Scientist: The target is a cytidine deaminase from Halobacteriales: MDDLIEAAREIQAEAHVPYSEYLVGAALRTADGTVYVGCNIENANYSNSLHAEEVAIAEAVKEGHREFDALAVSSARRDGVTPCGMCRQTLAEFCDDEMPVYCDEGEADDGSAEVSAYALGELLPNTITEEMLE

The starting design is a 91-residue minibinder: GEALLREIQRNMDALRRNIDLADDDDRREIFELLRTLEKIRRKVREIIREAREGHGEHAEERRKMMRRVQNYAEVIFVRAEQLARRIARKN

Predicted structure:
């Protein structure tokens, strides 16, 4: 978990965000342990901007991956940013409802990451996941 | 599956140790996490039992289900860890 958050924090420095100045990074771990990162890329038409999560999963899919174990998302504000609605739908095409999503809340006094943790399905419109325990 | 059962037990034990240190809101969260961990433990035991009784039938379905259960357990383990840190900071 901490390593994935750190990857998301690191890549956000590469974001292209001249309009919002809101740096976002994402790190996606595949089932075989490979980590793909992405950062947001804005253009003057905000509705067409590329989101960090989508950049990460696009690279992973392009390299043949179809199964994923975890996602971390971090903004430079350390504000617990969650994936946007469109990113959630893209993630849902490939990722199980139970996949962990770690949203960066910053650091504890000991330097360890503070996060809000979700199952991906909890971030989608439908109620999730404990049904599979039945 | 046996490693997951041990991790579930460790998390439940850690949560129980914090009951008396927690304020009312955190204590409610402890009990919710314990309830969910109990459901997860029951499902893991069910999958293990079915694997012993099966003659290889449905093995891929059981592996997929165990992976899903382990992923959900990981979310709960992280929540439990974050809650323990919050309780420690308040005390």

Where do they meet?

Colleague: The binder's third helix lies across target strands bearing P100, Y102 and E114 to A119. Its second and third helices also meet the target's tail, around E130, M132 and L133. All structures and binding verdicts here are computed, with no experiment behind them.

Scientist: The first candidate swaps binder K39, which forms a salt bridge with target E130. With K39→R, is predicted binding tightened or loosened?

Colleague: Seemingly neither, so the start remains the incumbent. Arginine keeps the bridge and reaches target L133, but binder T36 loses its hydrogen bond to E130. The changes may cancel.

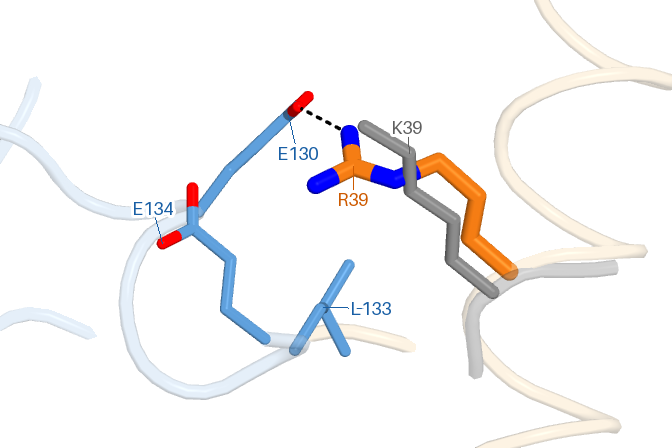
K39→R near target E130, L133 and E134, with the old side chain gray, the new one orange and target residues blue. Throughout, dashed lines are the polar contacts of just the one model drawn; only those that persist from model to model count as bonds in the text.

Scientist: Binder R79 bridges to target E122 and rests against A117, hydrogen-bonding to its backbone. How would you classify the predicted effect of R79→V?

Colleague: Strongly detrimental. No reliable binding arrangement emerges, probably because short, nonpolar valine can supply neither polar link.

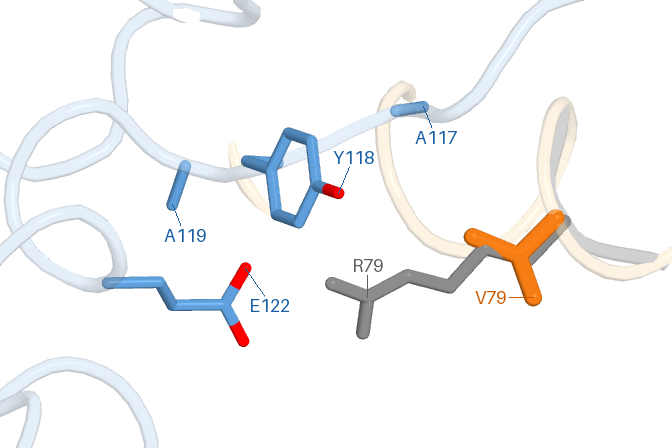
R79→V near target A117 and E122.

Scientist: Binder R35 pairs with target E130, while R68 pairs with E98 and touches M132. Would R35→M + R68→I be a step backward?

Colleague: Yes, predicted binding worsens sharply, and the binder's placement becomes uncertain. Losing positive charges against an acidic surface is a plausible cause, though either swap could dominate.

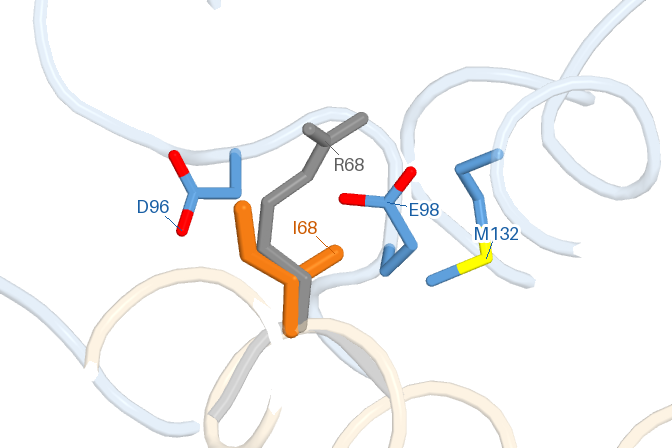
R68→I, laid onto the earlier pose, near target D96, E98 and M132.

Scientist: K39→I + E74→Q replaces the lysine paired with target E130 and a glutamate against target P100. Tighter or looser?

Colleague: Looser, by the look of the prediction. Binder Q74 still meets P100, while I39 trades the bridge for contact with target L133. Losing the polar link may be the cost, but the swaps aren't separated.

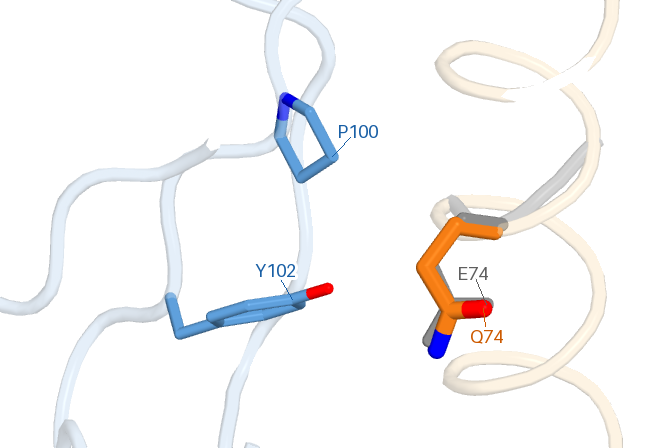
E74→Q near target P100 and Y102.

Scientist: Binder K43 lies against target L133, and M65 against M132. Is K43→F + M65→P enhancing, neutral or detrimental?

Colleague: Severely detrimental in the model, with no trustworthy complex. Proline lacks the backbone hydrogen a helix needs and may distort the third helix, though phenylalanine could contribute.

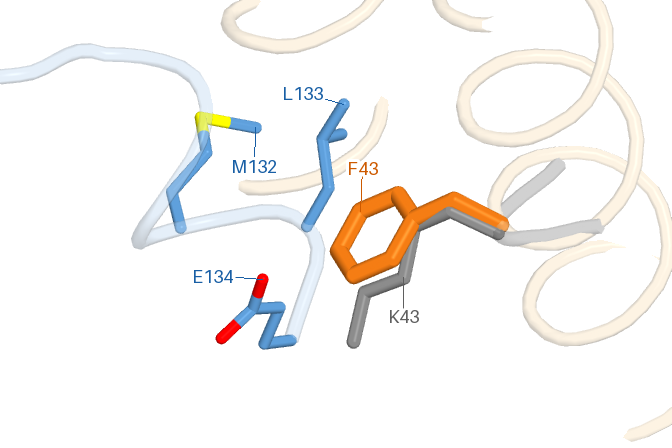
K43→F near target M132, L133 and E134.

Scientist: Binder R85 hydrogen-bonds to target S112 and the A113 backbone, and R89 bridges to E114. Is R85→A + R89→T a setback?

Colleague: Yes, modelled binding worsens. Binder A85 holds no lasting contact, and T89 only grazes target D109. This end of the helix seems to need long polar reach.

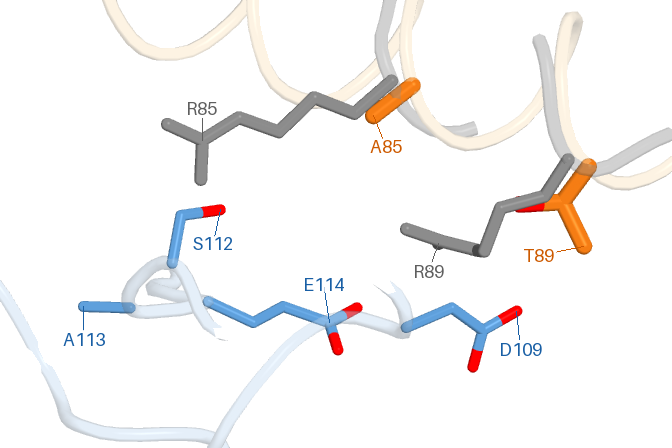
R85→A + R89→T near target D109, S112, A113 and E114.

Scientist: Binder V69 touches target M132, and N71 touches E98. Does V69→S + N71→R tighten or loosen things?

Colleague: It tightens predicted binding and becomes the incumbent. Binder R71 bridges to target D69 and D96, hydrogen-bonds to the F68 backbone and lies along E98 to P100. Binder S69 only brushes M132. Arginine in that acidic patch is the likelier cause, though both changed together.

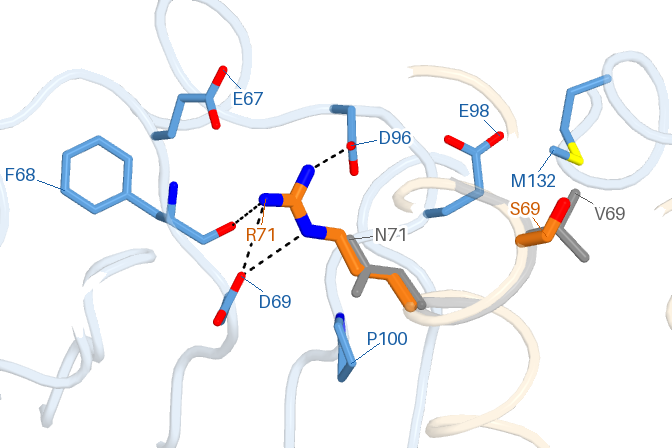
V69→S + N71→R near target F68, D69, D96, E98 and M132.

Scientist: Binder Q82 rests on target E114 and V115, hydrogen-bonding to the V115 backbone. How does Q82→E rate?

Colleague: Detrimental to predicted affinity. Those contacts survive, but a negative charge now sits beside E114 and probably repels it. Some contacts with the target's tail also go.

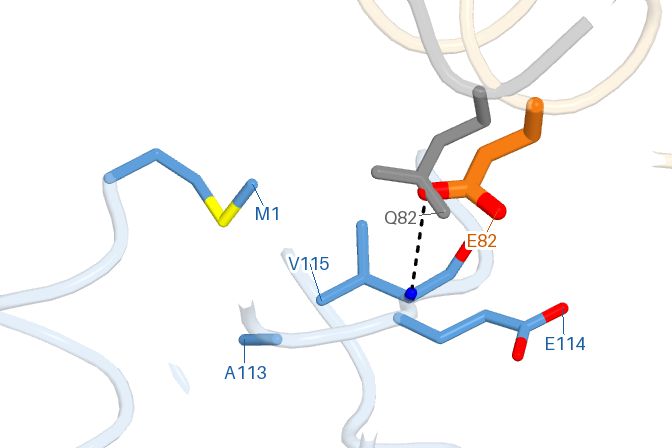
Q82→E near target E114 and V115.

Scientist: And S69→A, at the binder serine skimming target M132? A step backward?

Colleague: No, a predicted step forward, and it is carried on. Alanine nestles against target L133, as does binder M65, while binder K39 exchanges its bridge for hydrogen bonds to the E130 and M132 backbones. A small, nonpolar, helix-friendly residue may help the tail settle.

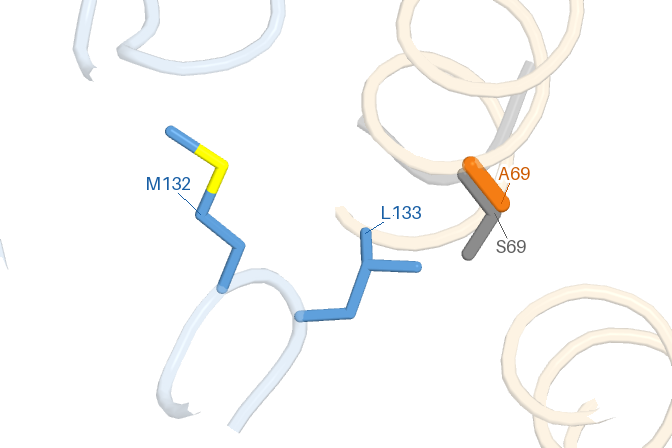
S69→A near target M132 and L133.

Scientist: Now take K39→R + E74→N. The lysine holds those backbones, and the glutamate just grazes target P100 and Y102. Tightened or loosened?

Colleague: Tightened, the prediction suggests, so both swaps join the incumbent. Binder R39 hydrogen-bonds to the backbones of target T129, E130 and M132. N74 stays peripheral but removes a negative charge near an acidic surface. Arginine made no difference earlier, so the gain could reflect its new surroundings, the asparagine, or both.

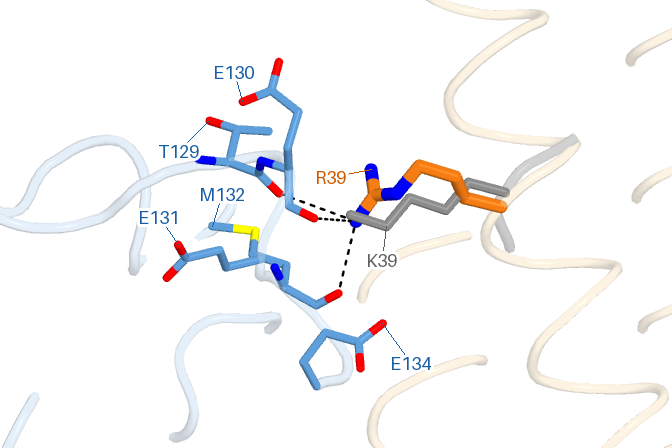
K39→R near target T129, E130 and M132.

Scientist: Binder V75 sits against target P100, A117, Y118 and A119. How would you class V75→L?

Colleague: Heavily detrimental, as modelled. Leucine meets the same residues, so the contacts alone don't explain it. Extra bulk may shift the helix, which would fit the rearranged contacts at the target's tail.

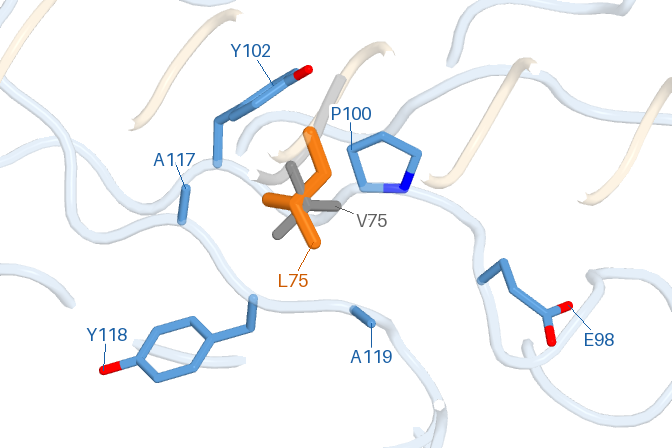
V75→L near target P100, A117, Y118 and A119.

Scientist: Binder R68 now touches target D96 and bridges to E98, while N74 skims P100 and Y102. Would R68→F + N74→V lose ground?

Colleague: Yes, a great deal in the prediction, which finds no dependable docking. Both candidates lacking R68 fare this way, suggesting its charge matters, but each carries another swap.

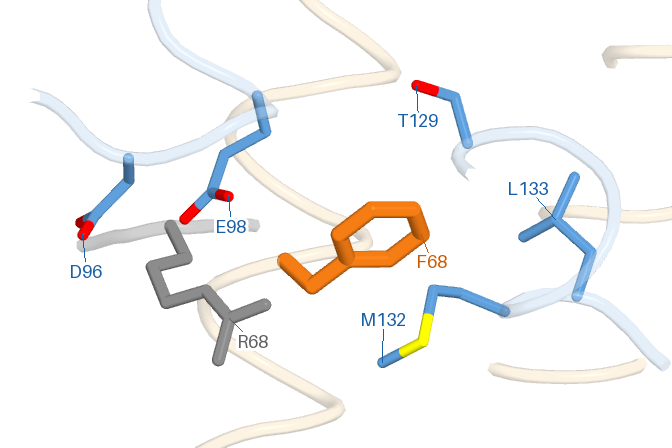
R68→F near target D96, E98 and M132.

Scientist: Binder I40 and A69 both touch target L133. With I40→D + A69→L, is the hold tighter or looser?

Colleague: Looser, going by the model. Aspartate scarcely reaches L133, and the new leucine finds no stable partner. Charge beside a greasy side chain, or too much bulk at 69, could be responsible.

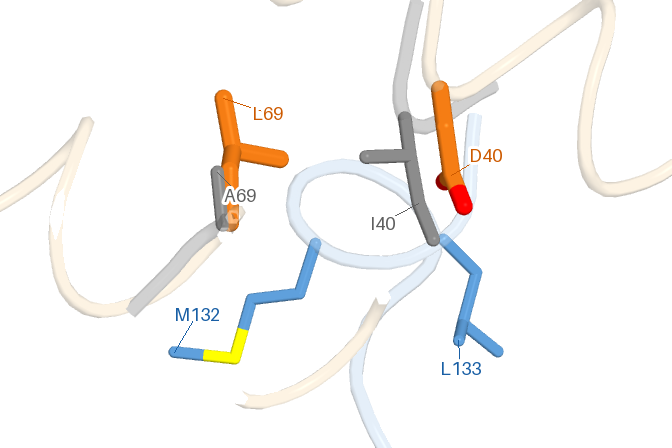
I40→D + A69→L near target M132 and L133.

Scientist: Binder Y72 spans target E98, A119, M132 and L133, and R79 still holds A117 and E122. What is the verdict on Y72→V + R79→I?

Colleague: Strongly detrimental to predicted binding, with no convincing complex. Removing the ring probably leaves a gap, but replacing R79 alone was already as damaging, so tyrosine's share is unknown.

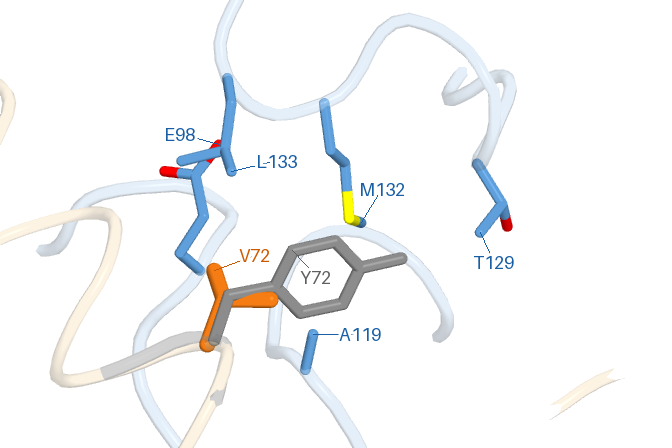
Y72→V, laid onto the earlier pose, near target E98, A119, M132 and L133.

Scientist: Binder R71 now bridges to target E67, D69 and D96, and V78 touches M1, Y102 and A117. Is R71→M + V78→L a step back?

Colleague: Yes, a large predicted one. Methionine occupies the patch without salt bridges, and leucine loses target M1. Binder R67 picks up D69 and D96, apparently without compensating. Either swap may contribute.

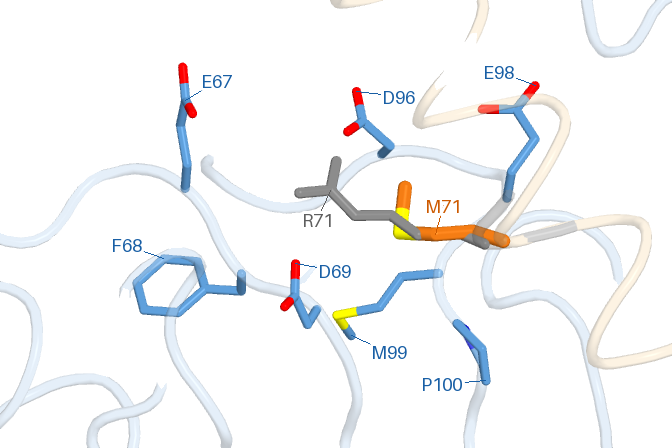
R71→M near target E67, D69, D96 and P100.

Scientist: What about R71→E alone, at that same bridging arginine? Tighter or looser?

Colleague: Far looser, by the prediction. Glutamate gives up the bridges and sits near target D96 and E98, where repulsion is likely. This single swap supports a preference for positive charge here.

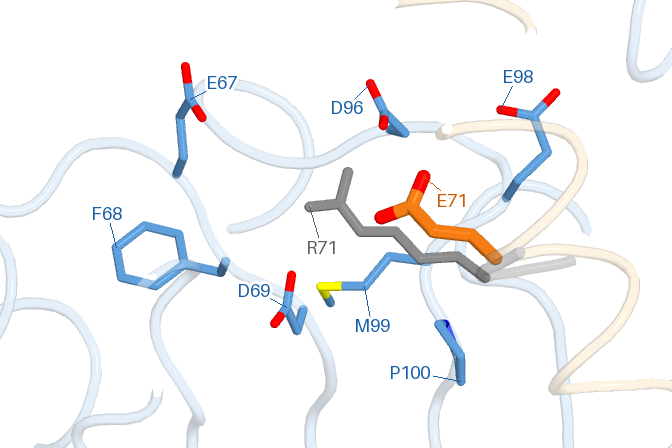
R71→E near target D69, D96 and E98.

Scientist: Binder I40 touches target L133, and V78 meets M1, Y102 and A117. How do you classify I40→M + V78→Y?

Colleague: Very detrimental in the model, which cannot place the binder reliably. Tyrosine may be too large against the strands, though methionine's part is unresolved.

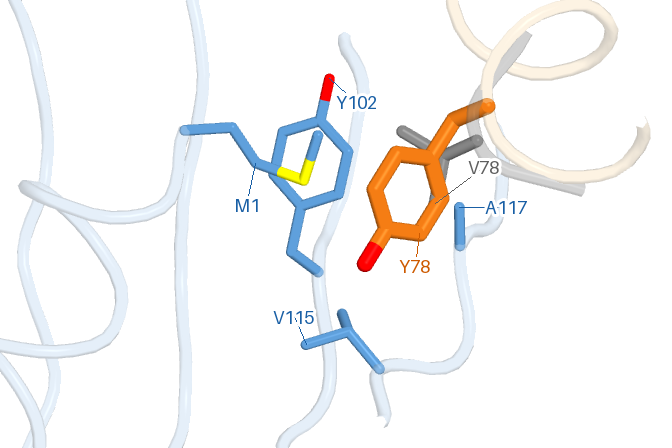
V78→Y near target M1, Y102, V115 and A117.

Scientist: Which design comes out best overall?

Colleague: The one carrying K39→R + V69→A + N71→R + E74→N. It has a confidently modelled interface and is predicted to bind far better than the start: GEALLREIQRNMDALRRNIDLADDDDRREIFELLRTLERIRRKVREIIREAREGHGEHAEERRKMMRRAQRYANVIFVRAEQLARRIARKN

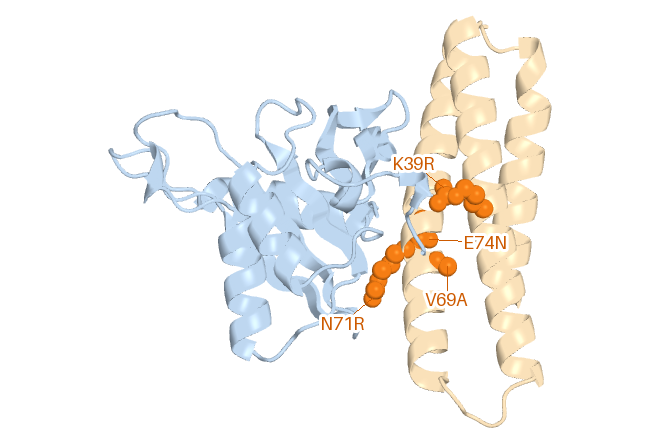
The final complex, with the target pale blue, the binder pale orange and side chains that differ from the start as orange spheres.

Scientist: So what does this target want from a binder?

Colleague: The predictions favor a compact nonpolar center ringed by long, mostly positive side chains. Binder R71 in the patch of target E67, D69 and D96, and R79 at target A117 and E122, have the clearest support. Paired swaps also point to binder R68 at target E98, R39 along the tail's backbone, and R85 and R89 near target S112 to E114.

In the center, they favor valine at binder 75 and probably 78 against the strands, and alanine at 69 beside target L133, with binder I40 and Y72 retained around it. Neutral glutamine suits binder 82. They disfavor acids at 71 or 82, stripping away the arginines, enlarging the central valines and, probably, proline within the binding helix.